Engineer: The target is an Initiator Rep protein domain-containing protein from Acinetobacter, possibly just one domain of it: MHSFSVKELDQLIENDLKEKKKSSKLLIGYKLFNDLMNDPKFYAEVTDSALSATKRKYKNLKIKITTDKYQLHFE

The starting binder is a nanobody, numbered sequentially along its chain: EVQLVESGGGLVQAGGSLRLSCAASGSDIRISHMGWYRQAPGKQRVVVASISSSGITDYSNSVKGRFTISRDNAKNTVYLQMNSLKPEDTAVYYCWLLTSSYNYYWGQGTQVTVSS

The two are predicted to dock like this:
Amino acid sequence: MHSFSVKELDQLIENDLKEKKKSSKLLIGYKLFNDLMNDPKFYAEVTDSALSATKRKYKNLKIKITTDKYQLHFE
Amino acid sequence: EVQLVESGGGLVQAGGSLRLSCAASGSDIRISHMGWYRQAPGKQRVVVASISSSGITDYSNSVKGRFTISRDNAKNTVYLQMNSLKPEDTAVYYCWLLTSSYNYYWGQGTQVTVSS
Repeated sequence: MHSFSVKELDQLIENDLKEKKKSSKLLIGYKLFNDLMNDPKFYAEVTDSALSATKRKYKNLKIKITTDKYQLHFE
Repeated sequence: EVQLVESGGGLVQAGGSLRLSCAASGSDIRISHMGWYRQAPGKQRVVVASISSSGITDYSNSVKGRFTISRDNAKNTVYLQMNSLKPEDTAVYYCWLLTSSYNYYWGQGTQVTVSS
């Protein structure tokens, strides 16, 4: 269990909504994504969200995986 | 559709070596970032190695100096050479591919078992 958790991600998503940022995408570095995939809730939601790898979502945000290992960015 | 097929896993004694292969289809590995992650039962899923589209490699501290990632562009295949294997390297190893459009794929995995 390491530094950034799905609980912390959920808090950031909630804050983004409260600030009316209207983000549609979540950019996640590939190492961070693999860390988050250790959480059963995150794993299930991401893998169940779409039939296609290109349309995966978490909490209605489209997921894009980036080469910056630990990036987390709302767009 | 991108598909990744891993092979080369098996049973090996501690100190031994294995070479894993990952054949990709549906994406050109020359413009992709690729790598390997592993997961053992009851343990954390961990990225162990990556190779960028330009050939820059990265390794986790637990495998640095023992594992080498490489690719053969003509065969659209990525390899993981695993040397000096330890029982704690026992896991299912998954190949992964990150497209230039930021889409992430992984294969079905190949079992590596290292006996003491």

Where does it sit?

Analyst: Against the target's helical residues Tyr30, Lys31, Phe33, Asn34, Met37 and Asn38, the strand around Lys64 to Thr66, and loop residues including Ala53, Thr54, Arg56, Thr67 and Lys69. Every structure and binding outcome here is computed, not measured.

Engineer: The binder's Asp58, in CDR2, forms salt bridges with the target's Lys31 and Lys69. Weaker or stronger: the binder with Asp58 to Met?

Analyst: Far weaker, by prediction, with no reliable placement on the target. Methionine is uncharged, so the lysines presumably lose an important partner.

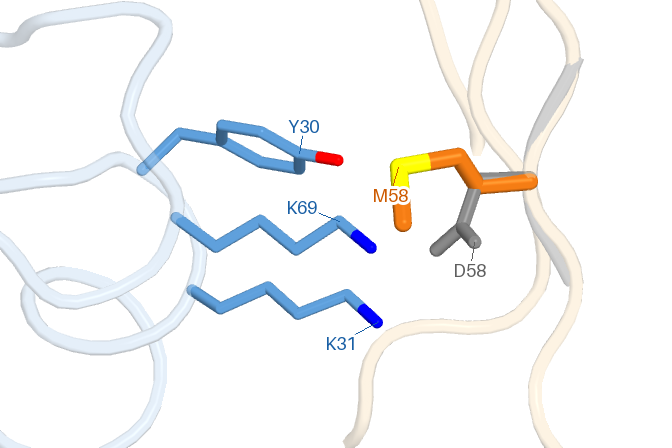
Asp58 to Met, overlaid on the parent's pose near Lys31 and Lys69, with the old side chain gray, the new one orange and target residues blue. These views use one predicted model apiece and draw its polar contacts as dashes; the text goes by what most predictions agree on, which may be fewer bonds.

Engineer: In CDR3, Tyr102 rests against the target's Lys64, Ile65 and Thr66, and pairs backbone to backbone with Ile65. Is the Tyr102 to Asn variant a weaker or stronger partner?

Analyst: Stronger, the prediction suggests, and it becomes the parent sequence. Asparagine gives up Thr66 but keeps the pairing and adds a hydrogen bond to Ile65's backbone. A small amide may suit this strand edge better than a ring.

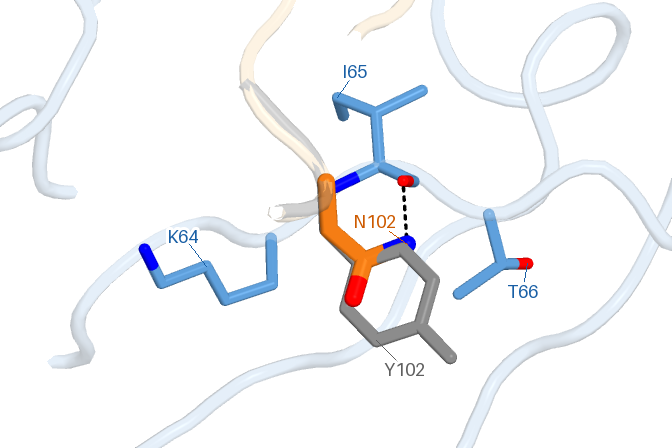
Tyr102 to Asn beside the target's Lys64, Ile65 and Thr66.

Engineer: The binder's His33, in CDR1, touches Thr67; Ser50, in CDR2, hydrogen-bonds to Tyr30; Asp58 holds the lysines; and Leu98, in CDR3, lies along Ile65 to Thr67. How would binding shift with His33 to Val, Ser50 to Ala, Asp58 to Ala and Leu98 to Lys together?

Analyst: It is predicted to weaken sharply, leaving no dependable pose. Losing Asp58's charge is a plausible cause, as is putting lysine against hydrophobic Ile65, but the effects can't be separated.

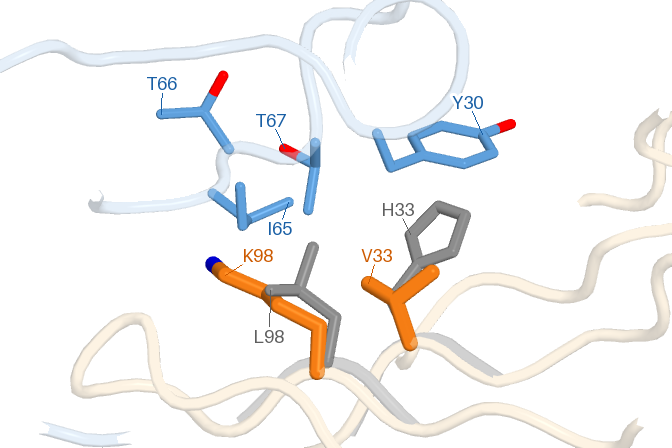
Leu98 to Lys and His33 to Val, overlaid on the parent's pose near Tyr30, Ile65, Thr66 and Thr67.

Engineer: CDR3's Tyr104 contacts the target's Phe33 and Ile65, hydrogen-bonds to Asn34, and bonds through its backbone to Arg56. Does Tyr104 to Ile improve recognition?

Analyst: No, predicted recognition is much worse, and the binder's position becomes uncertain. In this parent sequence, the ring's bulk or the bond to Asn34 may be needed.

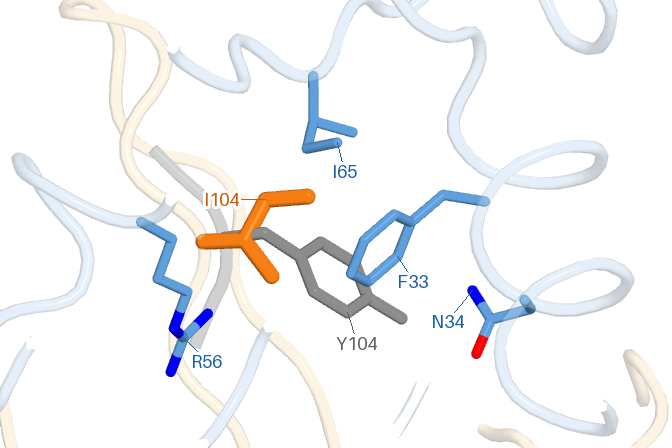
Tyr104 to Ile, overlaid on the parent's pose among Phe33, Asn34, Arg56 and Ile65.

Engineer: Its neighbor Asn103 touches the target's Thr54 and hydrogen-bonds to Lys64. Weaker or stronger with Asn103 to Gln?

Analyst: Weaker, as modelled. Glutamine still meets Thr54 but loses the bond to Lys64, probably because the extra carbon misplaces its amide.

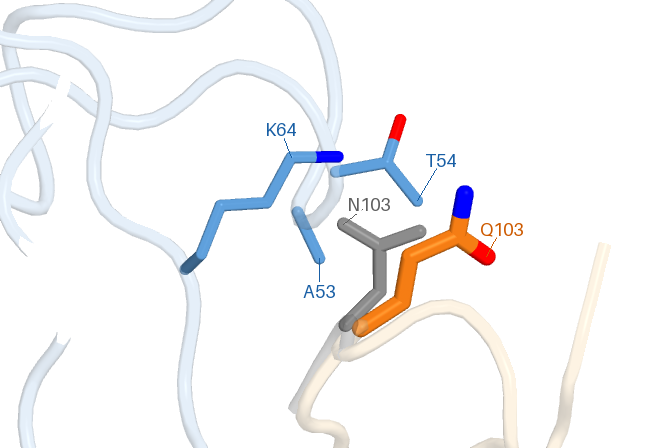
Asn103 to Gln near the target's Ala53, Thr54 and Lys64.

Engineer: Tyr105, also in CDR3, leans on the target's Ala53. Is the Tyr105 to Ser variant a weaker or stronger partner?

Analyst: Weaker, it appears from the prediction. Serine only grazes Ala53, and hydrogen bonds disappear from Asn102 to Ile65's backbone and from Asn103 to Lys64. The ring may help steady the whole loop.

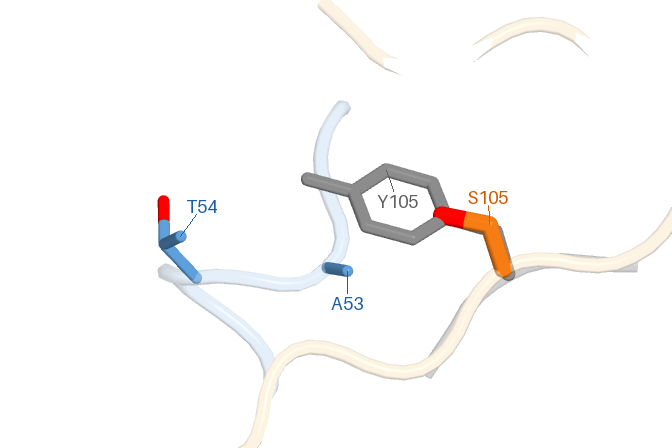
Tyr105 to Ser near the target's Ala53 and Thr54.

Engineer: Back to the binder's His33, which touches only Thr67. How would binding shift with His33 to Met?

Analyst: It is expected to strengthen, and this variant becomes the parent sequence. Methionine keeps Thr67 and also reaches the target's Tyr30. Its flexible, nonpolar chain likely fits well against that ring.

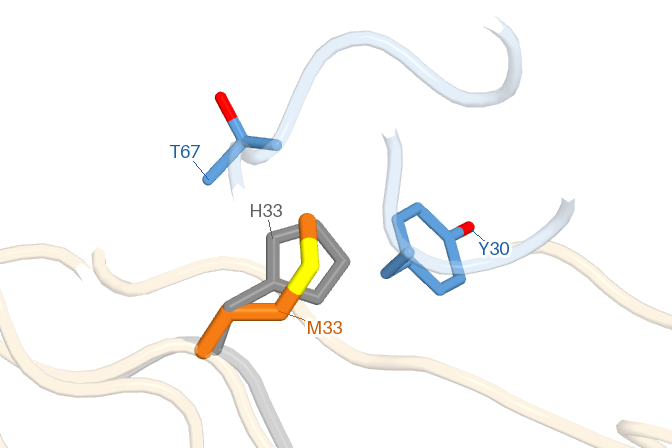
His33 to Met beside the target's Tyr30 and Thr67.

Engineer: The binder's Leu98 lies against Ile65, Thr66 and Thr67. Does Leu98 to Ile improve recognition?

Analyst: No; predicted recognition is about the same, so leucine stays. Isoleucine keeps Ile65 and exchanges the threonines for Tyr30, apparently an even trade.

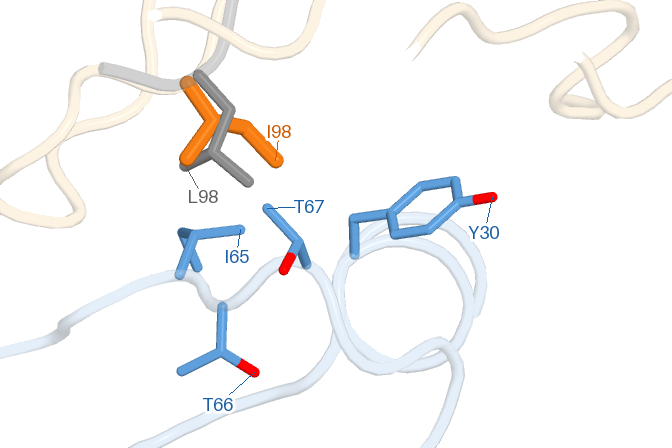
Leu98 to Ile among the target's Tyr30, Ile65, Thr66 and Thr67.

Engineer: In the binder, Met33 touches Tyr30 and Thr67, Leu98 lines the strand, Asn102 bonds to Ile65's backbone, and Asn103 bonds to Lys64. Weaker or stronger with Met33 to Leu, Leu98 to Ile, Asn102 to Asp and Asn103 to Asp?

Analyst: Weaker, by prediction. Leu33 keeps methionine's partners, Ile98 swaps Thr66 for Tyr30, Asp103 forms a salt bridge with Lys64, and the binder's Ser101 gains a backbone bond to that lysine. However, Asp102 loses the side-chain bond to Ile65, and the binder's Trp106 leaves Thr47. Aspartate can't donate a hydrogen bond as asparagine does, which may contribute, though no substitution can be singled out.

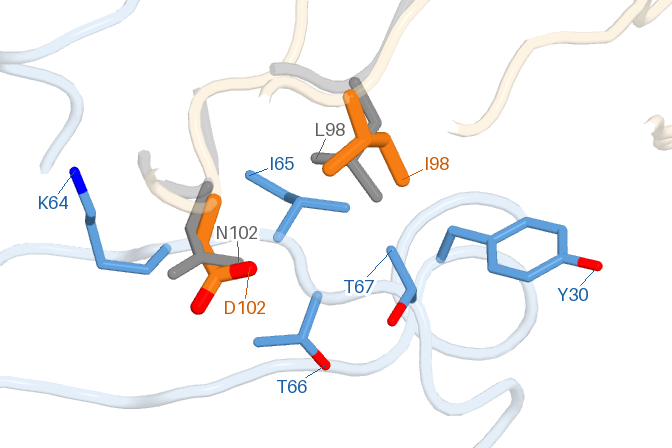
Leu98 to Ile and Asn102 to Asp near Tyr30 and the target's Lys64 to Thr67.

Engineer: Met33 and Asn102 have those same contacts, Tyr104 sits against Phe33 and Ile65, and CDR2's Ser53 has no consistent partner. Is a variant with Met33 to Glu, Ser53 to Ile, Asn102 to Tyr and Tyr104 to Leu a weaker or stronger partner?

Analyst: Much weaker, the prediction suggests, with no settled arrangement. It undoes both earlier gains, puts a charge beside Tyr30 and removes the ring at 104. Any of these could matter.

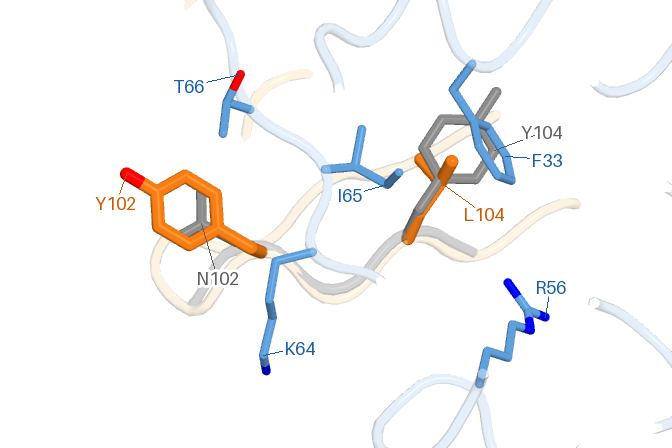
Asn102 to Tyr and Tyr104 to Leu, overlaid on the parent's pose near Phe33, Arg56, Lys64 and Ile65.

Engineer: The binder's Ser50 nestles against Tyr30 and hydrogen-bonds to it. How would binding shift with Ser50 to Phe?

Analyst: It would likely weaken greatly; the model finds no convincing pose. Phenylalanine lacks the hydroxyl and probably crowds Tyr30.

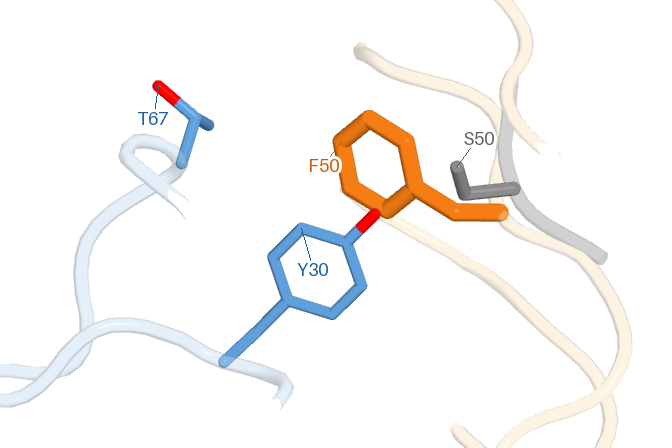
Ser50 to Phe near the target's Tyr30 and Thr67.

Engineer: Asp58 still bridges the target's Lys31 and Lys69. Does Asp58 to Thr improve recognition?

Analyst: No, computed recognition falls steeply, and the placement is unreliable. Threonine is small and polar yet fares like methionine, which points to the negative charge as what counts.

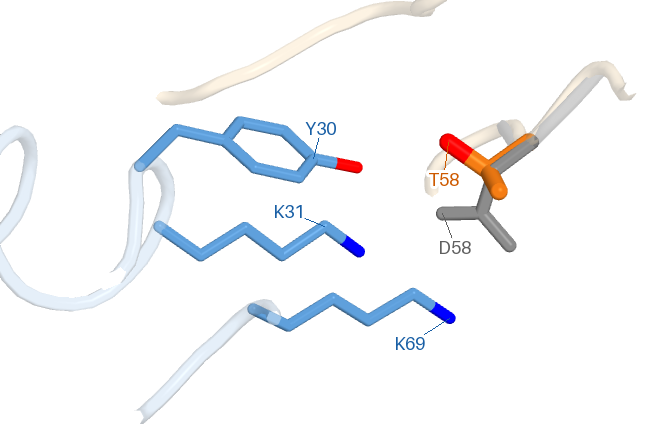
Asp58 to Thr, overlaid on the parent's pose near Tyr30, Lys31 and Lys69.

Engineer: Return to Ser50 and its bond with the target's Tyr30. Weaker or stronger with Ser50 to Leu?

Analyst: Far weaker in the model, with no trustworthy pose. Leucine is smaller than phenylalanine, but may still be too bulky, and its side chain can't hydrogen-bond either.

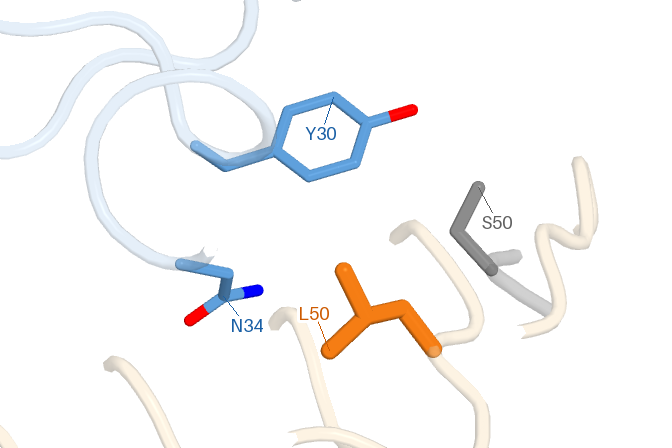
Ser50 to Leu near the target's Tyr30 and Asn34.

Engineer: In CDR3, Trp96 touches Tyr30, Leu98 lines the strand, Asn103 bonds to Lys64, and Tyr104 meets Phe33 and Ile65. Is a variant with Trp96 to Phe, Leu98 to Ile, Asn103 to Asp and Tyr104 to Ile a weaker or stronger partner?

Analyst: Stronger, by prediction, and it becomes the parent sequence. Phe96 and Ile98 both contact Tyr30, Ile98 keeps Ile65, and Asp103 forms a salt bridge with Lys64. Ile104 retains Phe33, Ile65 and the backbone bond to Arg56. Elsewhere in the binder, Arg45 gains packing against Asn38, Trp106 reaches Phe33, and Ser101 makes a backbone bond to Lys64.

Ile104 alone was predicted to be very damaging, so context evidently matters. Tyr104 had already lost its Asn34 bond in the preceding parent, and the smaller residues may repack together, but no single substitution earns the credit.

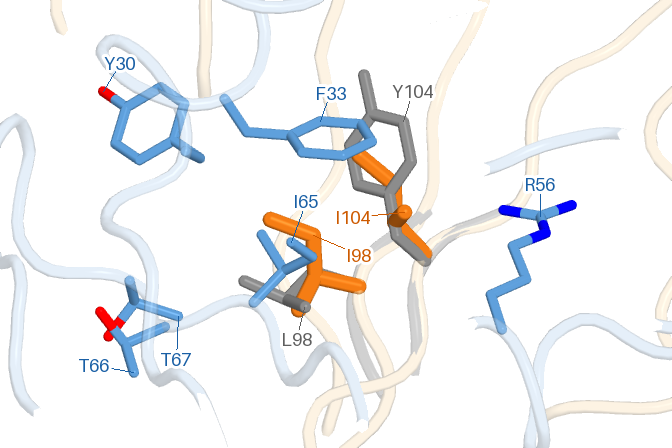
Tyr104 to Ile and Leu98 to Ile near the target's Tyr30, Phe33, Arg56 and Ile65.

Engineer: The binder's Asp103 now touches Thr54 and pairs with Lys64. How would binding shift with Asp103 to Gly?

Analyst: It is expected to weaken. Glycine merely brushes Ala53 and Thr54, and the salt bridge is gone. As with glutamine, losing the link to Lys64 seems costly.

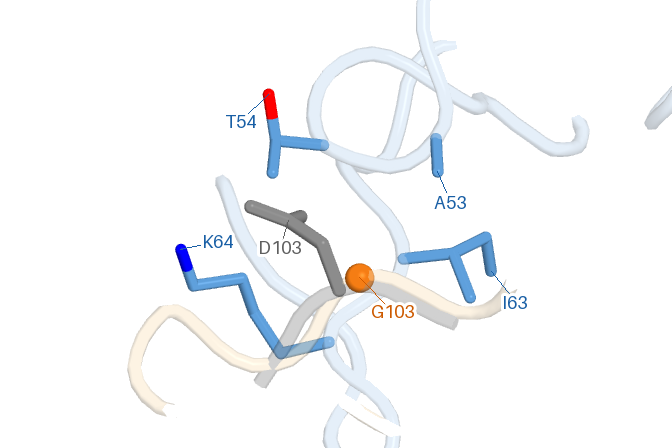
Asp103 to Gly near the target's Ala53, Thr54 and Lys64.

Engineer: Ser50 still bonds to the target's Tyr30. Does Ser50 to Arg improve recognition?

Analyst: No, predicted recognition is far worse, with no clear pose. Arginine can hydrogen-bond, but it is large and brings positive charge near Lys31 and Lys69. Bulk is the likely problem it shares with phenylalanine and leucine.

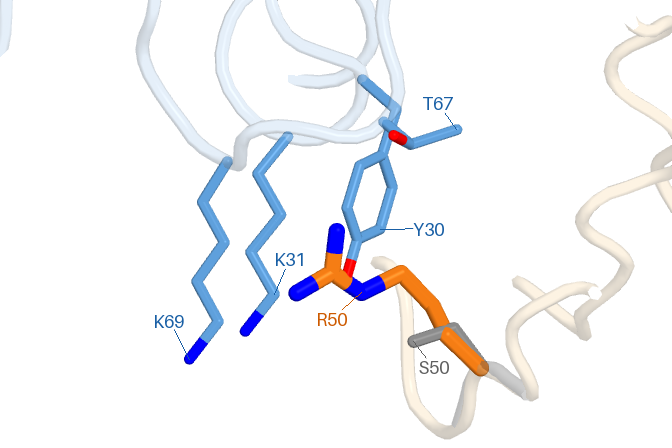
Ser50 to Arg, overlaid on the parent's pose near Tyr30, Lys31, Thr67 and Lys69.

Engineer: The binder's Met33 spans Tyr30 and Thr67. Weaker or stronger with Met33 to Ile?

Analyst: Much weaker, as computed. Isoleucine keeps Thr67 but, like histidine, misses Tyr30. Its shorter, branched chain probably lacks the reach, though that alone may not explain so large a drop.

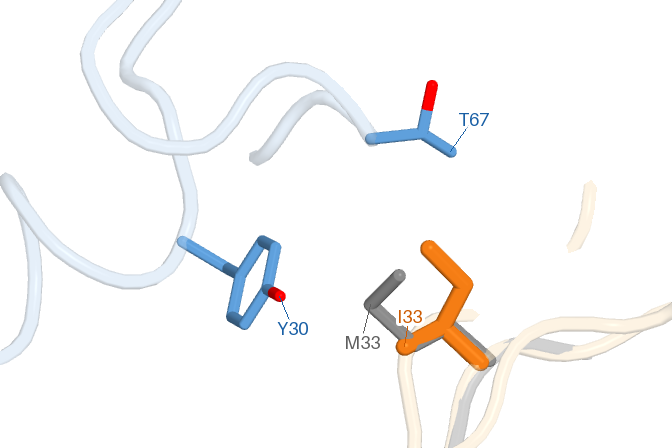
Met33 to Ile beside the target's Tyr30 and Thr67.

Engineer: Which design comes out best overall?

Analyst: The one carrying His33 to Met, Trp96 to Phe, Leu98 to Ile, Tyr102 to Asn, Asn103 to Asp and Tyr104 to Ile. Its interface is confidently modelled, and its predicted binding is far better than the starting nanobody's: EVQLVESGGGLVQAGGSLRLSCAASGSDIRISMMGWYRQAPGKQRVVVASISSSGITDYSNSVKGRFTISRDNAKNTVYLQMNSLKPEDTAVYYCFLITSSNDIYWGQGTQVTVSS

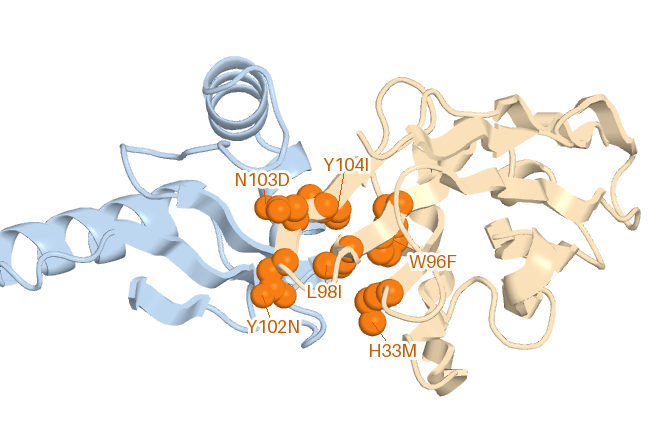
The final complex, with the target pale blue, the binder pale orange and side chains that differ from the start as orange spheres.

Engineer: So what does this target want from a binder?

Analyst: The predictions favor an acidic residue at binder position 58, facing Lys31 and Lys69. Around the target's Tyr30, they favor a small serine at 50, a flexible methionine at 33, and hydrophobic residues at 96 and 98. Along the strand, they favor asparagine at 102 bonding to Ile65's backbone, and aspartate or asparagine at 103 engaging Lys64. Position 104 covers Phe33 and Ile65, with isoleucine succeeding only alongside other changes, and tyrosine at 105 appears to support the loop. The framework's Gln44, Arg45, Val47 and Trp106 contact the target's helical surface, though their preferences are untested.

The predictions argue against neutralizing 58, enlarging 50, placing isoleucine at 33, shrinking 105 to serine, or breaking the link from 103 to Lys64.